User: The target is a type II toxin-antitoxin system RelE/ParE family toxin from Haliscomenobacteraceae, with this sequence: MPTRHILITPAAQAGLTQARDYLNERRDGLGDEFINDFLDVVNPLLSFPDLYPPVRGKIRRGIVNRFRYIFTYIVQDDAIVIARVIHGRTNTEYY

The starting design is an 88-residue minibinder: SKIGDLKKVLKAASKVDTRSKKSLKKVIKKIKKLAKKIGDKKLLRMAKQLERFVKRMPERASKGGPRLPALALDQIKAEIRKLIKAEE

Predicted starting complex, target first:
């Protein structure tokens, strides 16, 4: 049975930091709520890496629903790699 | 005291090498013991979540950007700081 852990790329970490800082500026503690929700959403991927279907090639997309943030991830043999964390209203291409 | 216990665990959590599975396991035990002692269900849930992430990590995470266990530990430290402030 493959054992996978979750990795966060530098780009995904930058997205998480930007989201947290933005939300905390709007309301004290709101960015922490976002990070906690993100952690809750990625936790099931440890057991169900295929929870979300692919959207392009091997890239899959999950949602932090309350905050309208998305994250993209790839399932590898030994890891689940969170590649991007971006706001759903940015109108940017997802990589 | 409750404040003393909270500060002691916060200090330990702030010094942990988050690339080391062994070091993370040690601090998780301290956080769980603290959460049970003070009866804080939210802190206990957060500690169990960190434990799930750490169980799957390699014994030594490679250098580079932040990791999921480090992010989860940061949230635990933030919660402990909030609990300390509520006691002051």
């Amino acid at each position: 049975m493959p054992t996978r852990h979750i990795l966060i790329t530098p780009a995904a970490q930058a997205g998480l930091t930007q989201a947290r800082d933005y939300l905390n500026e709007r309301r004290d503690g709101l960015g922490d709520e976002f990070i906690n929700d993100f952690l809750d959403v990625v936790n099931p991927l440890l057991s169900f890496p295929d929870l979300y279907p692919p959207v392009r090639g091997k890239i899959r997309r999950g949602i932090v629903n309350r905050f309208r943030y998305i994250f993209t991830y790839i399932v590898q043999d030994d890891a689940i790699v969170i590649a991007r964390v971006i706001h759903g209203r940015t109108n940017t291409e997802y990589y | 005291s409750k404040i003393g216990d909270l500060k002691k665990v916060l200090k330990a959590a702030s010094k942990v090498d988050t690339r080391s599975k062994k070091s993370l396991k040690k601090v998780i035990k301290k956080i769980k013991k603290l959460a049970k002692k003070i009866g804080d269900k939210k802190l206990l849930r957060m500690a169990k979540q960190l434990e799930r992430f750490v169980k799957r990590m390699p014994e030594r995470a490679s250098k580079g950007g932040p990791r999921l266990p480090a992010l989860a530990l940061d949230q635990i430290k933030a919660e402990i700081r909030k609990l300390i402030k509520a006691e002051e």

How does it sit on the target?

Advisor: Every structure and outcome here comes from comparing computed predictions, with nothing measured. The binder uses its third and fourth helices and the loop between them. On helix 3, R45 forms a salt bridge with target D40, Q49 hydrogen-bonds to that same aspartate, R52 hydrogen-bonds to target N43, and F53 lies against target L39, N43 and L46.

In the loop, binder R56 and P58 meet target H5, and P66 rests on target Q13. On helix 4, L68 and L71 cover a hydrophobic surface spanning a strand and a helix of the target, while Q75 hydrogen-bonds to target D32 and N36.

User: Is the binder's Q49H variant predicted to bind the target more strongly?

Advisor: No, it is predicted to bind more weakly than the starting design. Binder Q49 leans on target L39 while hydrogen-bonding to D40. The stiffer histidine ring may fit that spot poorly, but the candidate has no reliable pose to confirm this.

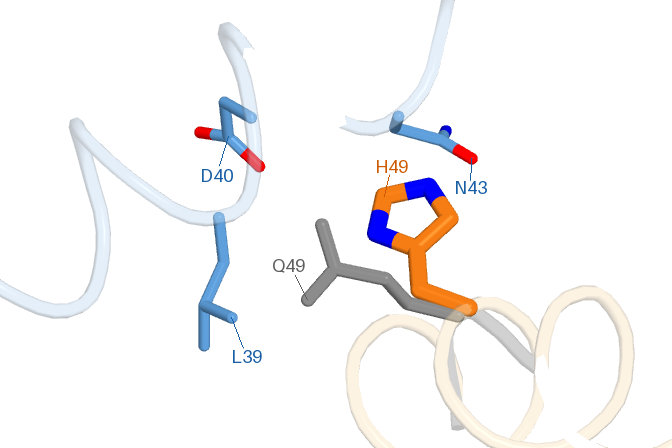
Binder Q49H overlaid on the earlier pose near target L39, D40 and N43, with the old side chain gray, the new one orange and target residues blue. Only one of the repeated predictions is pictured each time, with dashes for its possible hydrogen bonds; the text goes by what most predictions agree on, which may be fewer bonds.

User: P58T would impair recognition of the target. True?

Advisor: True, predicted recognition is greatly impaired. Binder P58 sits in the loop against target H5, and where threonine would sit is uncertain. Proline restricts the backbone, so replacing it may loosen the loop as well as disturb that contact.

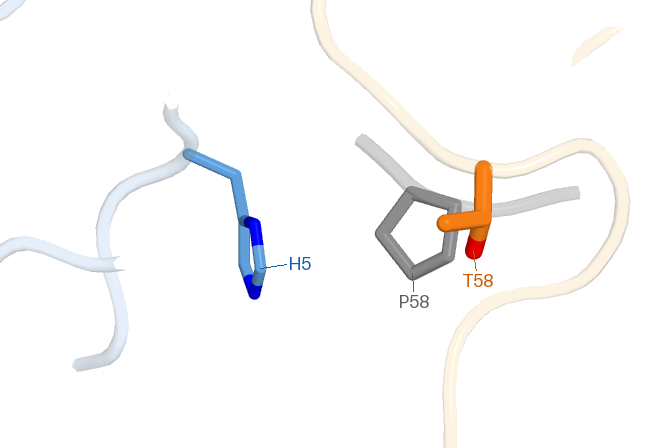
Binder P58T beside target H5.

User: Were the binder to carry L68I, how would it fare against the starting design?

Advisor: Likely far worse. Binder L68 nestles among target I6, I8, L39 and V42. Isoleucine is similarly hydrophobic but branches closer to the backbone, which suggests that shape matters at this helical position. Its own contacts cannot be established.

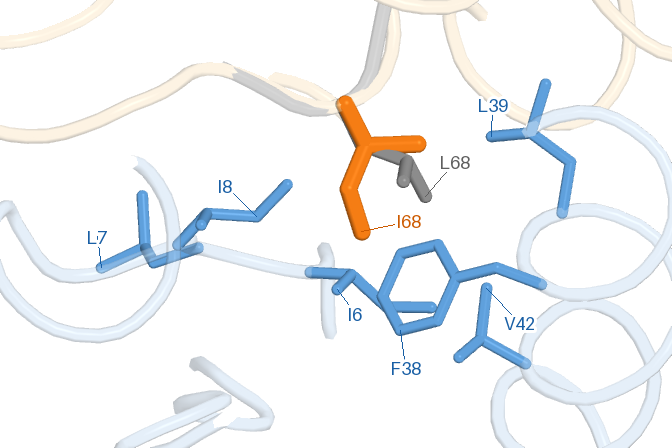
Binder L68I overlaid on the earlier pose, among target I6, I8, L39 and V42.

User: Does A72L make the association with the target less stable?

Advisor: Yes, the modelled association becomes much less stable. Binder A72, on helix 4, only grazes target L39. There may be no room for leucine's extra bulk, although no trustworthy pose is available to show a clash.

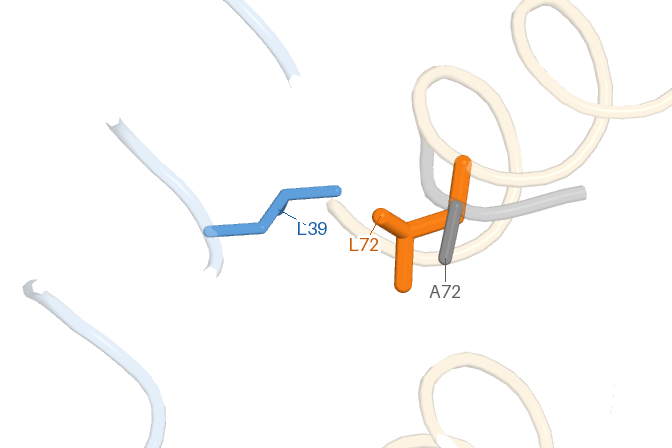
Binder A72L next to target L39.

User: Does R45A hurt binding?

Advisor: Yes, it hurts predicted binding badly. Alanine has neither the charge nor the reach for the salt bridge between binder R45 and target D40. That loss is a plausible cause, though the candidate cannot be placed with confidence.

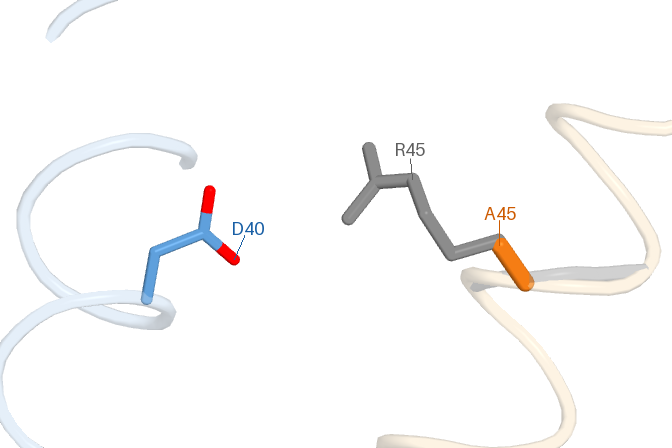
Binder R45A overlaid on the earlier pose, with target D40.

User: Is R45H predicted to bind more strongly than the starting design?

Advisor: No, it is expected to bind far more weakly, and its pose is unresolved. Histidine is shorter than arginine and mostly uncharged at neutral pH, so it is probably a poor partner for target D40.

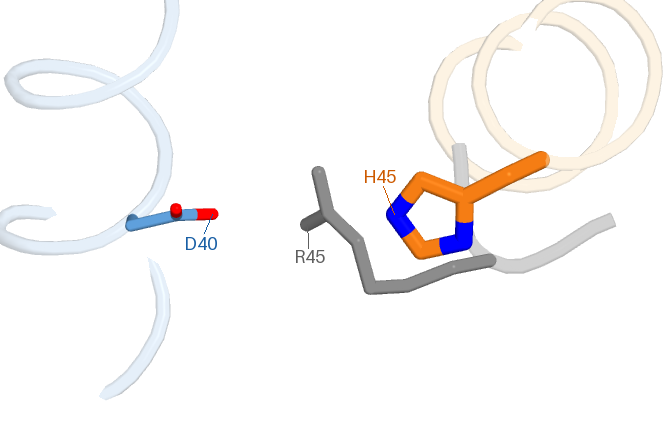
Binder R45H with target D40.

User: R45K would impair recognition. True?

Advisor: True, computed recognition is impaired, though less than with alanine or histidine. Lysine keeps the positive charge, which may soften the loss, but lacks arginine's reach and its flat, forked hydrogen-bonding group. Whether it still meets target D40 is unclear, and the binder keeps R45.

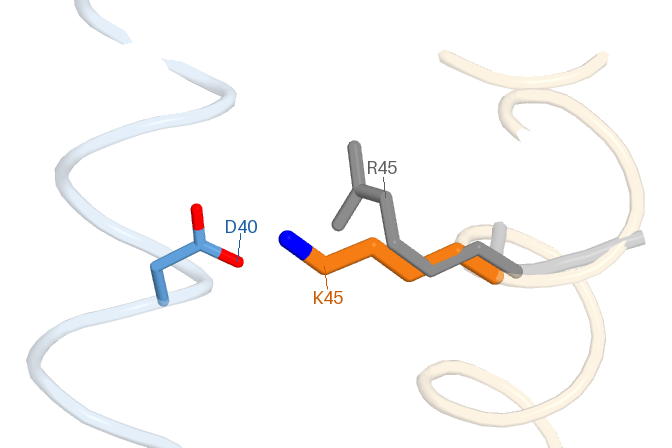
Binder R45K with target D40.

User: How would a binder carrying L68K fare?

Advisor: Likely far worse than the starting design. No dependable pose emerges, but in leucine's place lysine would bring a charge among target I6, I8, L39 and V42. Burying a charge without a partner is generally costly.

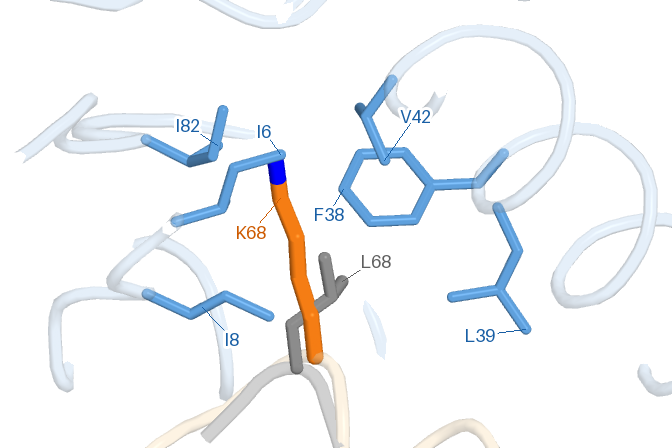
Binder L68K overlaid on the earlier pose, among target I6, I8, F38, L39, V42 and I82.

User: Does Q75T make the association less stable?

Advisor: Yes, it is predicted to be less stable. Binder Q75 lies against target I35 and hydrogen-bonds to target N36 and the backbone of D32. Threonine is probably too short to span these partners and is less suited to a helix, though its placement is uncertain.

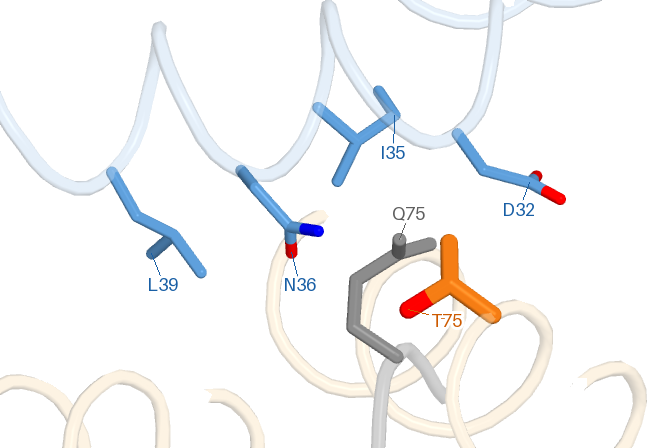
Binder Q75T near target D32, I35, N36 and L39.

User: Does Q49N hurt binding?

Advisor: No, it helps predicted binding greatly, and this candidate becomes the best design so far. Binder N49 keeps the hydrogen bond to target D40, gives up glutamine's contact with target L39, and adds a backbone hydrogen bond to target N43.

Elsewhere, binder F53 gains target I6, while binder L68 loses target V42 and binder L71 loses target F38. The shorter amide may let helix 3 settle more favorably, outweighing those losses on helix 4.

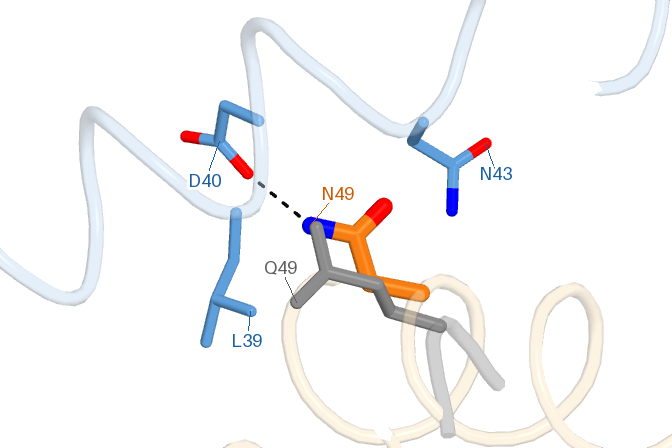
Binder Q49N near target L39, D40 and N43.

User: With N49 in place, is F53M predicted to bind more strongly?

Advisor: No, its predicted binding is far weaker. Binder F53 covers target I6, L39, V42, N43 and L46, whereas methionine keeps only L39 and N43. Binder R52 also loses its hydrogen bond to target N43, and binder R56 leaves target H5 while gaining a bond to target S47. A flexible chain seems unable to replace the broad ring.

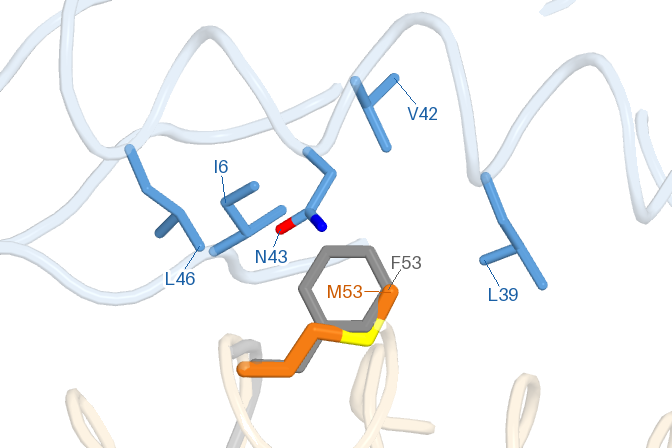
Binder F53M among target I6, L39, V42, N43 and L46.

User: A72D would impair recognition. True?

Advisor: True, modelled recognition falls sharply, with no clear binding pose. Where binder A72 brushes target L39, aspartate would set a charge beside a hydrophobic side chain. Since leucine also fares badly, limited space may be the shared problem.

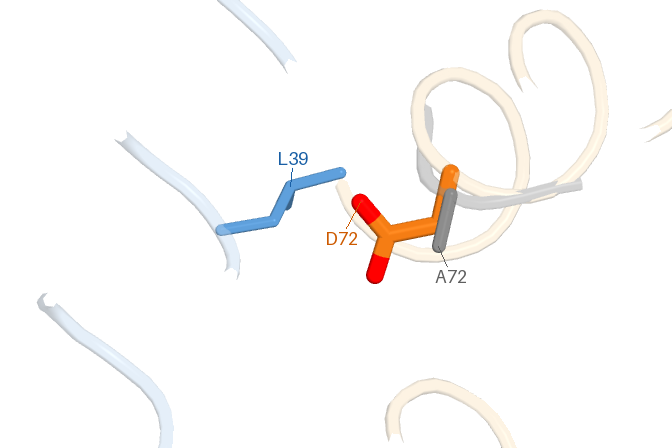
Binder A72D overlaid on the earlier pose, next to target L39.

User: Were the binder to carry F53A, how would it compare with the best design so far?

Advisor: Likely far worse. Alanine only skims target N43 and L46, giving up the ring's broad coverage. The hydrogen bonds from binder R52 to target N43 and from binder Q75 to target N36 also disappear. New backbone hydrogen bonds join binder P66 to target I8 and binder L68 to target I6, but apparently cannot compensate.

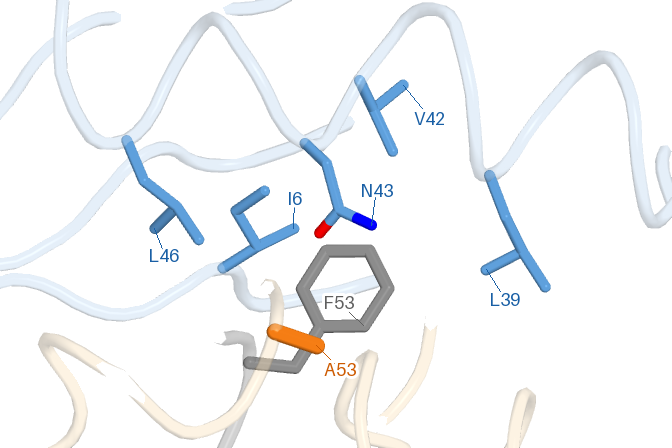
Binder F53A among target I6, L39, V42, N43 and L46.

User: Does R56P make the association less stable?

Advisor: No, computed stability is about the same, and the substitution is not carried forward. Binder R56 touches target H5 and L46 and hydrogen-bonds to the L46 backbone. Proline instead lies against target T3, R4 and H5, in what looks like an even trade.

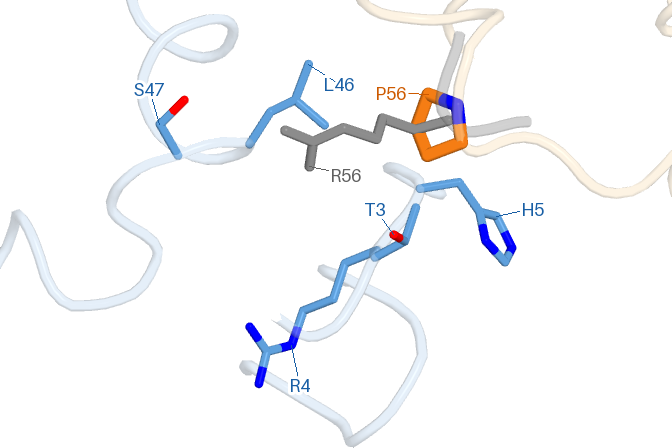
Binder R56P near target T3, R4, H5, L46 and S47.

User: Does K42P hurt binding?

Advisor: Yes, it is expected to hurt binding severely. Binder K42 makes only glancing contact with target N36, so that contact hardly explains the drop, and the new pose is unreliable. Proline lacks a backbone hydrogen-bond donor and may distort helix 3, which carries much of the interface.

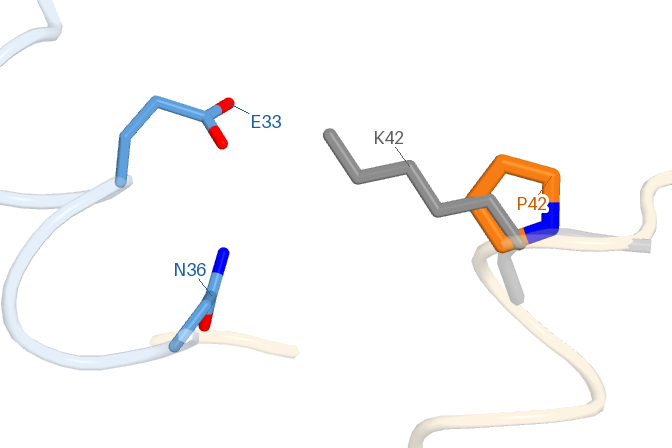
Binder K42P overlaid on the earlier pose, near target E33 and N36.

User: Is N49R predicted to bind more strongly?

Advisor: Yes, it is predicted to bind more strongly and becomes the best design so far. Binder N49 hydrogen-bonds to target D40 and N43. Arginine drops the N43 bond but forms a salt bridge with D40, lies along target L39, and hydrogen-bonds to both the side chain and backbone of target N36.

Binder L68 regains target V42, while binder F53 loses target I6. Arginine's long stem and charged tip seem well matched to a site where a leucine adjoins an aspartate.

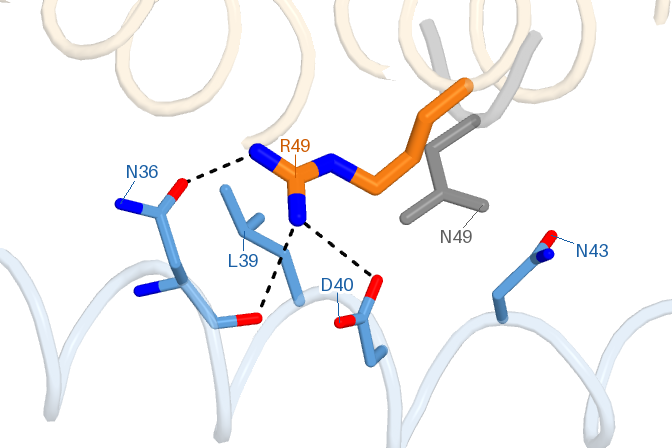
Binder N49R near target N36, L39, D40 and N43.

User: Added to the R49 design, R56N would impair recognition. True?

Advisor: Not true; predicted recognition improves, and the substitution is kept. In the R49 design, binder R56 touches target T3, R4, H5 and L46 and bonds to the L46 backbone. Asparagine leaves L46, stays against T3 and R4, hydrogen-bonds to the R4 backbone, and makes a backbone hydrogen bond to H5.

Meanwhile, binder R52 picks up target L46 and a hydrogen bond to target S47, and binder F53 regains target I6. The short amide may secure the loop while making room for R52. Since proline brings no gain, smaller size alone is unlikely to explain the improvement.

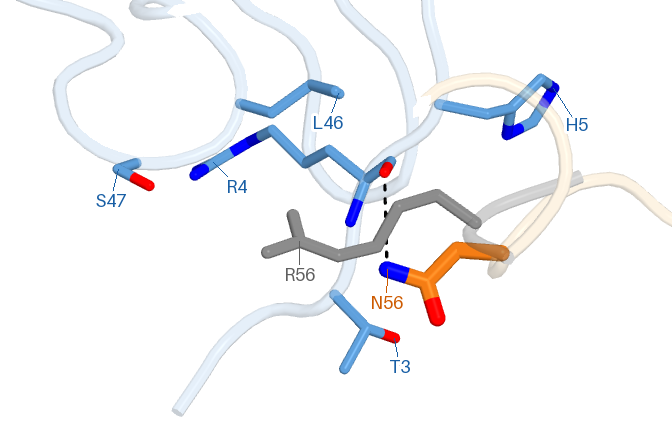
Binder R56N near target T3, R4, H5, L46 and S47.

User: Which design comes out best overall?

Advisor: The Q49R+R56N design, which is predicted to bind far better than the start and has a confidently modelled interface. Its sequence is: SKIGDLKKVLKAASKVDTRSKKSLKKVIKKIKKLAKKIGDKKLLRMAKRLERFVKNMPERASKGGPRLPALALDQIKAEIRKLIKAEE

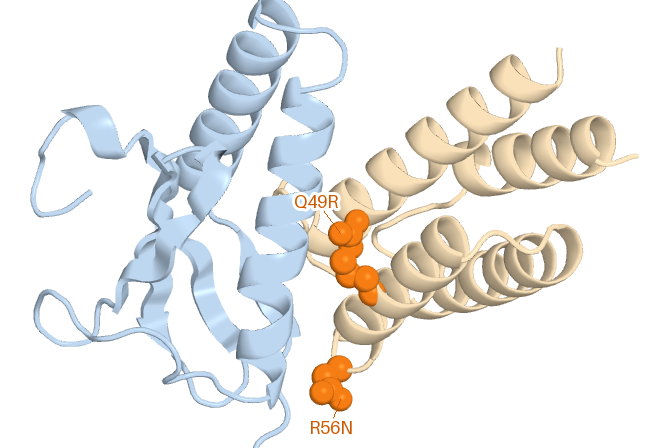
The whole final complex, with the target pale blue, the binder pale orange and the Q49R+R56N side chains as orange spheres.

User: What does this target want from a binder?

Advisor: The predictions favor well-fitted hydrophobic side chains over target I6, I8, L39, V42 and L46. That means phenylalanine at binder position 53 and leucine at 68, where even methionine and isoleucine, respectively, are poor replacements.

Around that patch, they favor polar side chains of suitable reach. Arginine does best at binder position 49, facing target N36 and D40, with asparagine next. Asparagine at binder position 56 ties the loop to target R4 and H5, and glutamine at binder position 75 spans target D32, I35 and N36. Binder P58 is worth keeping against target H5. Binder R45 beats every replacement tried in the starting design, although its salt bridge is not among the final contacts.

The predictions disfavor a charge at binder position 68, bulk or negative charge in place of A72, histidine at 49, a shorter branched residue at 75, and proline at 42 in helix 3.